The target is a prophage protein from Klebsiella.

Target sequence: MTQPTKRPIILSQAQMAALEKIQNDEREKSPYGAAPSIPDIARGMVDIALAYLAAQETEKRRNASKNALIRHQTKLNQMEDSRLALEQFNDSIIRTLNTAQSDAETDGKAGEK

Starting minibinder sequence: SWRLRSRTTWTLPSGRRLELDVYYNDDPPPGPALEFVLRDADGDEVRVFSSVNPAAIVDALRDYL

The two are predicted to dock like this:
């Protein structure tokens, strides 16, 4: 391996101490005094993070599909409401014309006398 | 001096890779150093960060997944 051209970006003493605390807590829990290495703990953190992101992405896709279905059903309901409103309007026009025709016929007969 | 001891790689759905680089310093006081490197599919470094918890890693990766 050739000489590195830059220093690695390292964890602060506080960050490293936090990882060491996790390691020591695991050691105290183990009946055999076993604990994962610091890199193992870091790998575990990545695994947890990626699992969370994968689950979140799955939920986003599921919600997107559900929302698309809701939008589709809403559009269908709006189309049906519009159809019913046009039907009611048409029925109202027909009733108005029938009333006007009946009134005209009555007026004509009354005027005959 | 700092020497690379190990590299763990995860491939993300986008094809980007997350690398955990573990370095060790043999000079007193000896100890490890950790560095996360996010690379695009072509191998170019996109982001370098460090983290001590899964929530911070989530925040670092969310837009690059």
């Amino acid at each position: 391996m050739t000489q590195p051209t830059k220093r690695p970006i390292i964890l602060s003493q506080a960050q490293m101490a936090a990882l060491e605390k996790i390691q020591n807590d695991e050691r105290e829990k183990s009946p055999y005094g076993a604990a994962p290495s610091i890199p193992d703990i870091a790998r575990g953190m990545v695994d947890i993070a990626l699992a969370y992101l994968a689950a979140q992405e799955t939920e986003k896709r599921r919600n997107a599909s559900k929302n698309a279905l809701i939008r589709h059903q809403t559009k269908l309901n709006q189309m049906e409401d519009s159809r019913l409103a046009l039907e009611q309007f048409n029925d109202s026009i027909i009733r108005t014309l029938n009333t006007a025709q009946s009134d005209a016929e009555t007026d004509g007969k009354a005027g005959e006398k | 001096s700092w020497r690379l001891r190990s590299r763990t790689t995860w491939t993300l759905p986008s094809g980007r890779r997350l690398e955990l680089d573990v370095y060790y310093n043999d000079d007193p006081p000896p100890g490890p150093a950790l560095e996360f490197v996010l690379r695009d599919a072509d191998g170019d470094e996109v982001r370098v960060f460090s983290s001590v918890n899964p929530a911070a890693i989530v925040d670092a990766l969310r837009d690059y997944l």

All structures and binding outcomes described here come from computational prediction, and none has been measured in an experiment.

## Candidate 1: P54I

The first candidate carries P54I, and its predicted affinity falls relative to the starting design. Binder P54, in the helix, originally rests against target M45 and I48. With isoleucine there, the binder cannot be placed reliably on the target. Both residues are nonpolar, so shape may be the issue: proline is compact and suits the start of a helix, while isoleucine branches close to the backbone. The starting design remains the running best.

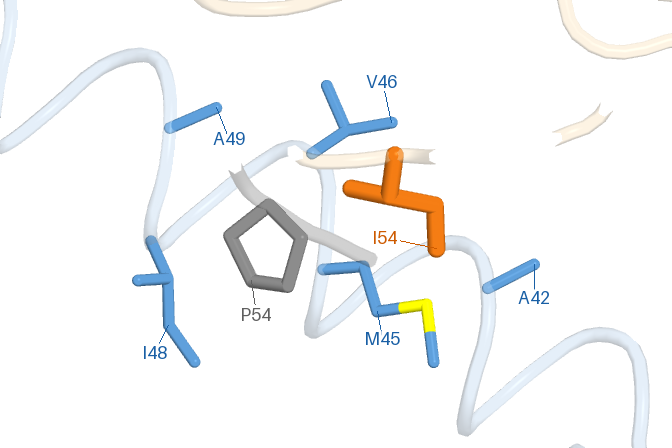
P54I overlaid on the earlier pose near target M45 and I48, with the old side chain gray, the new one orange and target residues blue. These views use one predicted model apiece and draw its polar contacts as dashes; a bond that most other predictions lack is treated as absent in the text.

## Candidate 2: L65Y

L65Y is disfavored by the calculation. L65, the binder's last residue, makes a hydrophobic contact with target L53, and the tyrosine variant has no dependable binding mode. A rigid ring with a polar tip may fit this leucine partner less well than another leucine does. L65 stays.

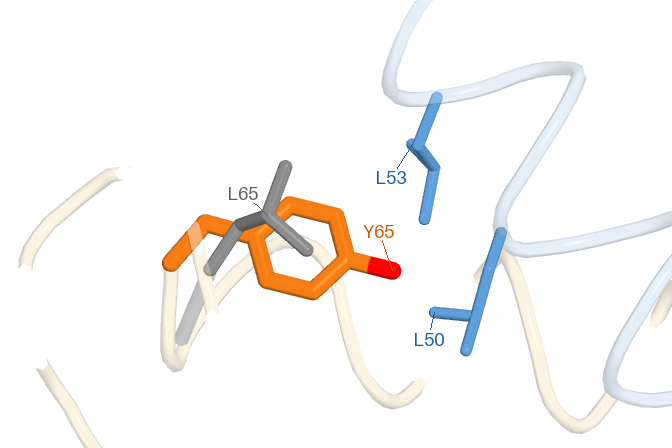
L65Y overlaid on the earlier pose, with target L50 and L53.

## Candidate 3: S51I

With S51I, computed binding goes down sharply. Binder S51 sits in a loop and has no consistent contact with the target, yet the variant's placement becomes uncertain. No lost contact explains this. One possibility is that the loop needs a small residue here to hold its shape. The mutation is dropped.

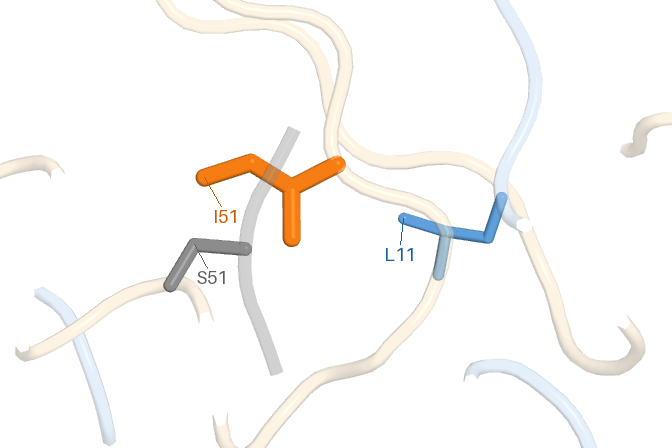
S51I overlaid on the earlier pose, with target L11.

## Candidate 4: L18R and L20G

This candidate combines L18R and L20G, and predicted affinity falls. Both leucines belong to the binder's second strand, where L18 meets target V46 and L20 meets target A42. Arginine brings charge to a nonpolar patch, while glycine removes a side chain and tends to weaken a strand. Either could account for the unresolved complex, and neither is kept.

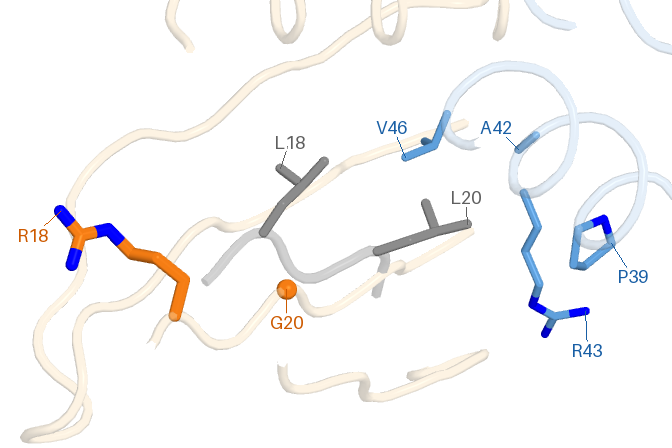
L18R and L20G overlaid on the earlier pose, with target P39, A42, R43 and V46.

## Candidate 5: L18M

The calculation strongly disfavors L18M. The binder's L18 contact with target V46 gives way to an arrangement too uncertain to interpret. Methionine is hydrophobic too, but longer, unbranched and more flexible, which suggests that this site depends on leucine's shape as well as its greasiness. The running best is unchanged.

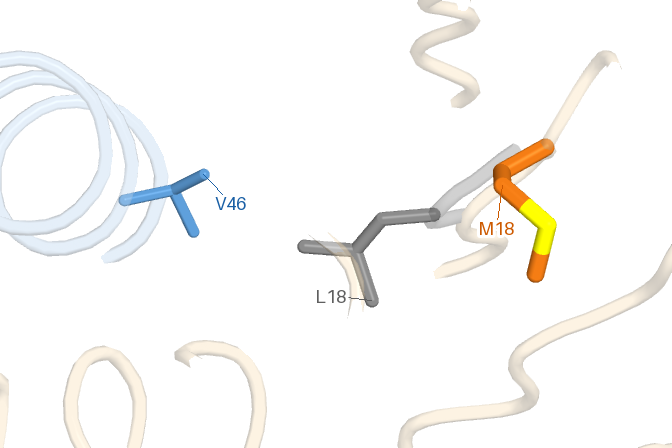
L18M overlaid on the earlier pose, with target V46.

## Candidate 6: L12M, E35Q and S50E

Together, L12M, E35Q and S50E send computed binding far down. In the running best, first-strand L12 lies against target L50. Binder E35 only grazes target P8 and I9, and binder S50 is at the fringe of target L11 and Q15. The variant reshapes a hydrophobic contact and relocates a negative charge, but without a trustworthy complex the effects cannot be separated. All are discarded.

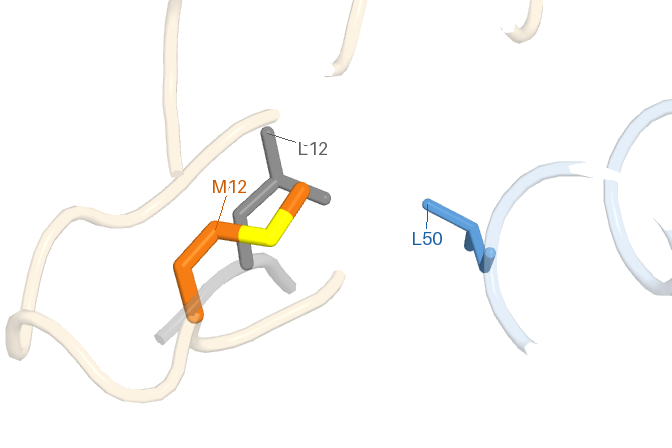
L12M overlaid on the earlier pose, with target L50.

## Candidate 7: D21N, F36Y and S51A

Predicted affinity falls for the combination of D21N, F36Y and S51A. Of the original binder residues, only F36, on the third strand, has a steady partner, target V46. Tyrosine adds a hydroxyl, which can be costly if buried without a hydrogen bond. That is a possible cause, though the variant's position is unsettled and no mutation is isolated. The set is not adopted.

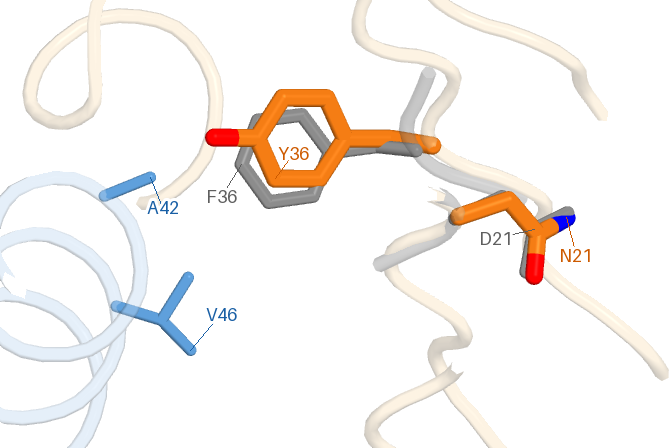
F36Y and D21N overlaid on the earlier pose, with target A42 and V46.

## Candidate 8: L18E, L34Y and L61F

L18E, L34Y and L61F are, as a group, heavily disfavored by the calculation. Binder L18 normally covers target V46, L34 contacts target L11, and helix residue L61 just reaches target L50 and L53. Placing a charge and two larger rings at these nonpolar sites leaves no credible docked structure. The result fits the earlier losses at position 18, although crowding by either ring could contribute. The leucines stay.

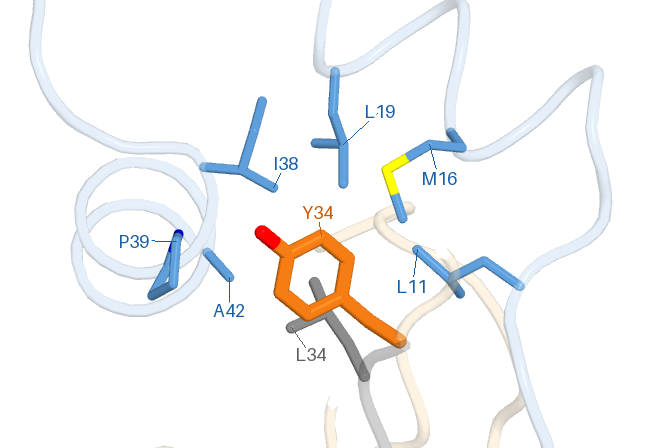
L34Y overlaid on the earlier pose, with target L11, M16, L19, I38, P39 and A42.

## Candidate 9: L12A, E35K and E45K

Computed binding goes down with L12A, E35K and E45K. Alanine shortens the side chain that reached target L50, and E45K removes the acid that formed a salt bridge with target K6. Binder E35 lies beside the same stretch of target, so both new lysines may be repelled by its K6 and R7. The variant's own contacts cannot be established, and it is set aside.

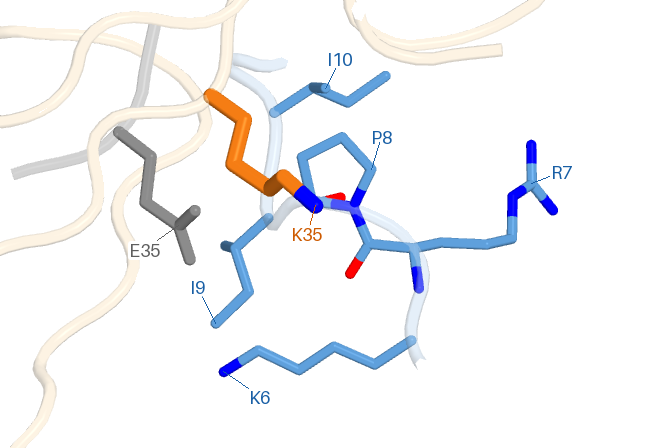
E35K overlaid on the earlier pose, with target K6, R7, P8, I9 and I10.

## Candidate 10: L12M, S50V and L61F

Next come L12M, S50V and L61F, and predicted affinity falls steeply. Binder L12 had a steady contact with target L50, whereas S50 and L61 were marginal to the interface. All the replacements are hydrophobic, yet no clear binding mode emerges. Added nonpolar surface presumably helps only where it fits. None is carried forward.

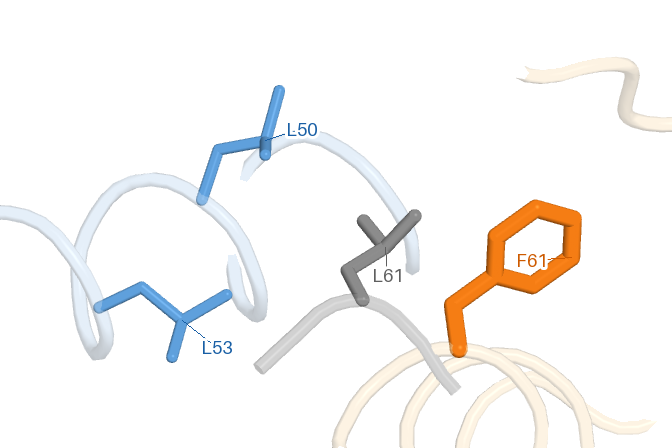
L61F overlaid on the earlier pose, with target L50 and L53.

## Candidate 11: S50K and V52A

The pair S50K and V52A is disfavored by a wide margin in the calculation. Both lie in the loop before the binder's helix, where V52 nestles against target Q15 and L19 and S50 skims target L11 and Q15. Trimming valine may leave a gap, and a long, charged lysine may be hard to accommodate nearby. The complex is too poorly defined to tell, and the running best stands.

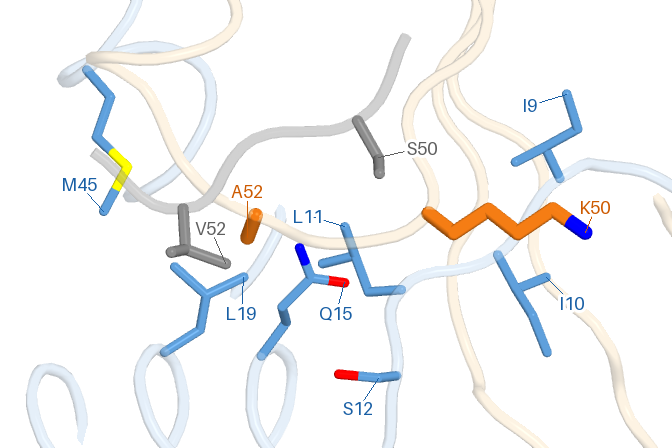
V52A and S50K overlaid on the earlier pose, with target residues including L11, Q15 and L19.

## Candidate 12: W2V and I57V

With W2V and I57V, computed binding drops a long way. Binder W2 covers target P8 and I10, while I57, in the helix, sits among target M45, V46 and A49. Each valine is smaller than the residue it replaces, so thinner packing in either region could explain why the binder finds no definite position. Both original residues are retained.

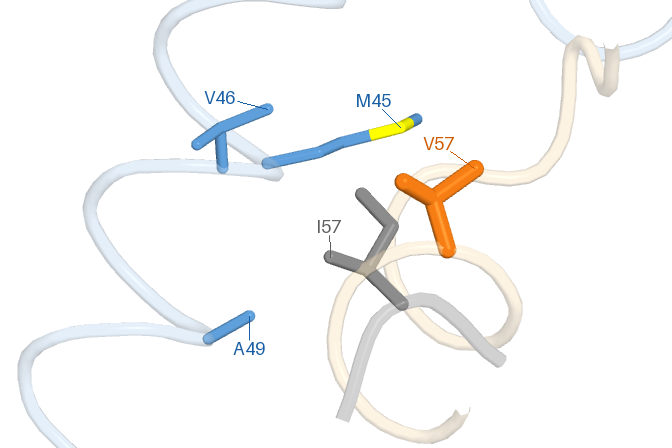
I57V overlaid on the earlier pose, with target M45, V46 and A49.

## Candidate 13: N53Q and L61F

N53Q with L61F produces a large fall in predicted affinity. Binder N53 only brushes target M45, and L61 is similarly peripheral to target L50 and L53, so the old contacts say little about why the placement becomes unreliable. Every candidate containing L61F has lost heavily, but always with other mutations present. This pair is also dropped.

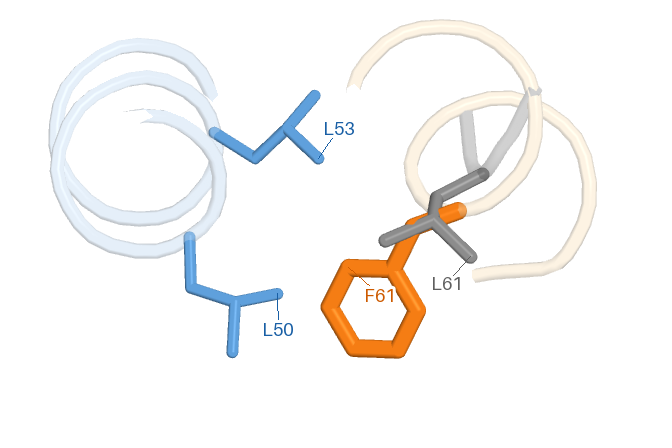
L61F overlaid on the earlier pose, with target L50 and L53.

## Candidate 14: D21N

D21N, now alone, is favored by the calculation. This second-strand position has no steady target contact as either aspartate or asparagine. Elsewhere, binder P32 gains a contact with target I38. Removing the charge may help the binder's sheet settle, though the contacts offer no direct explanation. The loss in candidate 7 therefore probably involved its other mutations. The D21N design becomes the running best.

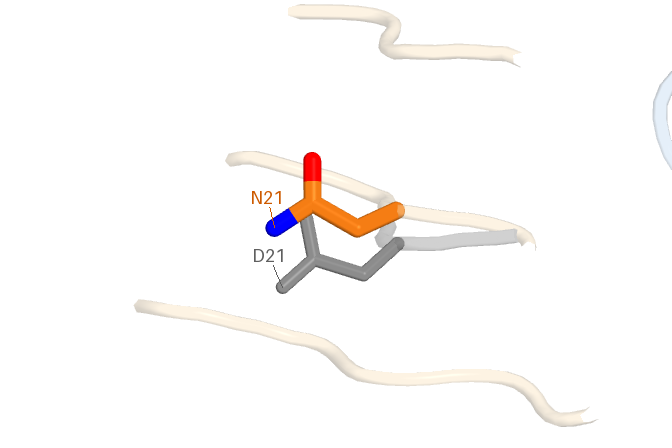
D21N, with no target residue close enough to be drawn.

## Candidate 15: S6L, F36W and L65G

Adding S6L, F36W and L65G drives computed binding sharply down. Binder S6 was at the edge of target P39 and R43, F36 lay against target V46, and L65 met target L53. The first two mutations add bulk, while the third deletes a contacting side chain. Crowding or lost packing could each leave the complex as ill defined as it is. The running best keeps only D21N.

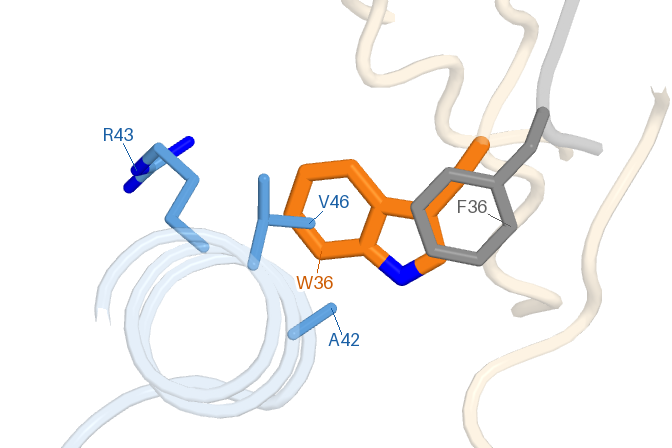
F36W overlaid on the earlier pose, with target A42, R43 and V46.

## Candidate 16: L4K, P32L and L34M

Predicted affinity rises with L4K, P32L and L34M. Binder position 4 makes no steady target contact before or after. On the third strand, L32 keeps proline's contacts with target M16 and I38, adds one with target L11, and forms a backbone-to-backbone hydrogen bond with that same L11. M34 retains contact with target L11, reaches target A42, and pairs its backbone with that of target I9. Binder E35 and E45 also gain salt bridges to target R7, which binder V48 now touches.

The target's extended segment thus lines up along the binder's strand, as in a β-sheet. Proline lacks a backbone NH and suits such pairing poorly, so replacing it plausibly helps, but the gain belongs to the whole set. All three mutations enter the running best.

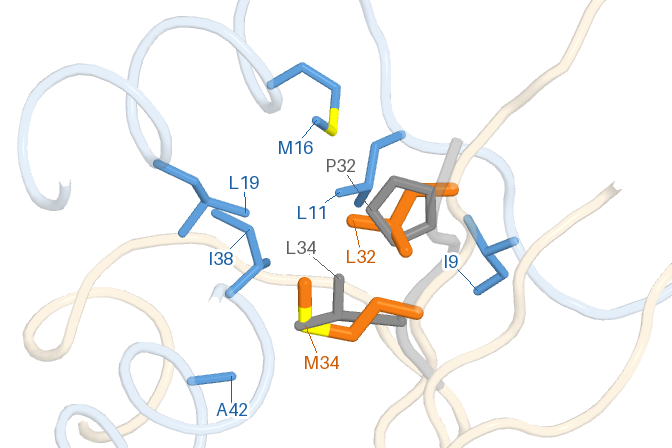
P32L and L34M, with target I9, L11, M16, L19, I38 and A42.

## Candidate 17: N53M and L65Y

The calculation strongly disfavors N53M combined with L65Y. Binder N53 was only lightly in touch with target M45, while L65 leaned on target L53, and the variant cannot be docked with any certainty. L65Y already lost alone, making it a reasonable suspect, although methionine may also disturb the turn into the binder's helix. Neither is kept.

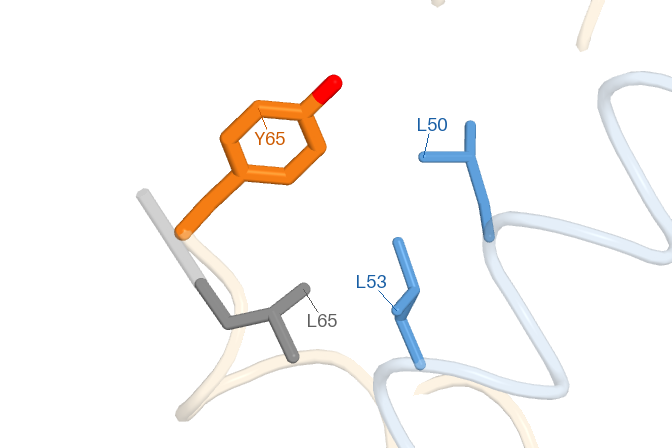
L65Y, with target L50 and L53.

## Candidate 18: R7E and S51A

With R7E and S51A in the binder, computed binding goes up substantially. First-strand position 7 has no steady target contact in either form, and A51, like the serine, only grazes target M45. The new contacts appear at binder E35, which now lies against target P8 and I9 and hydrogen-bonds to the I9 backbone.

The effect seems indirect. A more negative binder may suit the target's basic residues, and alanine keeps position 51 small, unlike the earlier isoleucine. Their shares cannot be separated, and both join the running best.

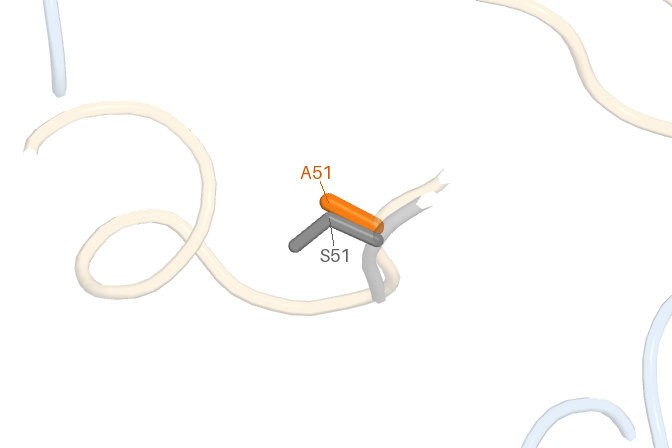
S51A, with no target residue close enough to be drawn.

## Candidate 19: F49L

F49L makes predicted affinity fall markedly. Binder F49, on the fourth strand, has only a glancing contact with target I9, and leucine has no steady one. Binder M34 gains target P39 and V48 gains target I9, but S6 loses its packing with target P39, and L20 parts from target A42 and R43. Such scattered changes suggest that the ring supports the binder's fold and positions other residues. F49 stays.

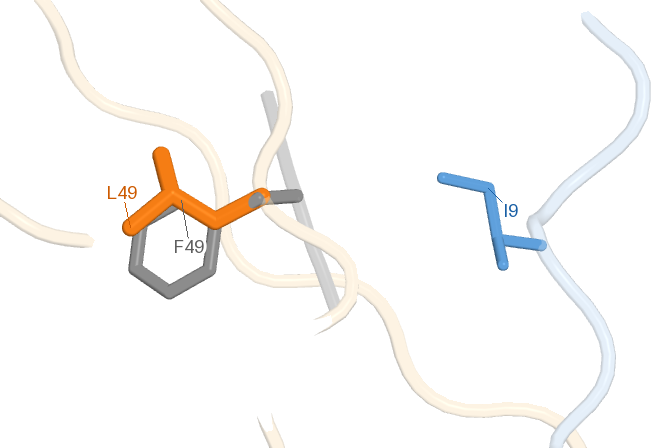
F49L, with target I9.

## What the predictions favor

The best design overall is candidate 18, which carries L4K, R7E, D21N, P32L, L34M and S51A. Its interface is confidently modelled, and its predicted affinity is far above that of the start.

Final sequence: SWRKRSETTWTLPSGRRLELNVYYNDDPPPGLAMEFVLRDADGDEVRVFSAVNPAAIVDALRDYL

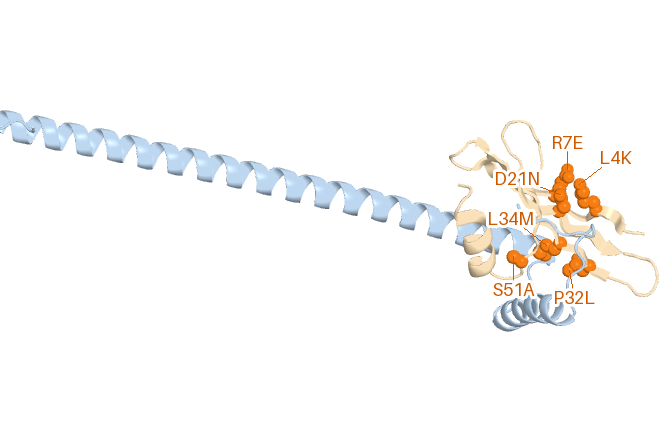
The whole final complex, with the target pale blue, the binder pale orange and side chains that differ from the start as orange spheres.

Along the target's helix from A42 to L53, the predictions favor closely fitted nonpolar side chains: binder W10, L12, L18, L20, F36, P54, I57, V58 and L65. Binder V52 extends this coverage to target Q15 and L19. Polar partners complete the surface, with binder S6 and T8 hydrogen-bonding to target R43, and W10 to target D47.

At the target's extended N-terminal segment, they favor a strand able to pair backbones, with hydrophobic L32 and M34 opposite target L11 and I9. Aromatic binder residues W2 and Y23 cover target P8, and acidic E35 and E45 answer target R7.

Behind the interface, the calculations prefer a small residue at binder position 51, neutral asparagine at 21 and phenylalanine at 49. They disfavor even the hydrophobic swaps P54I, L18M and L65Y. Combinations that shrink contacting side chains, add aromatic bulk beside the target's helix or put lysines near its K6 and R7 also lose predicted affinity, and are best avoided.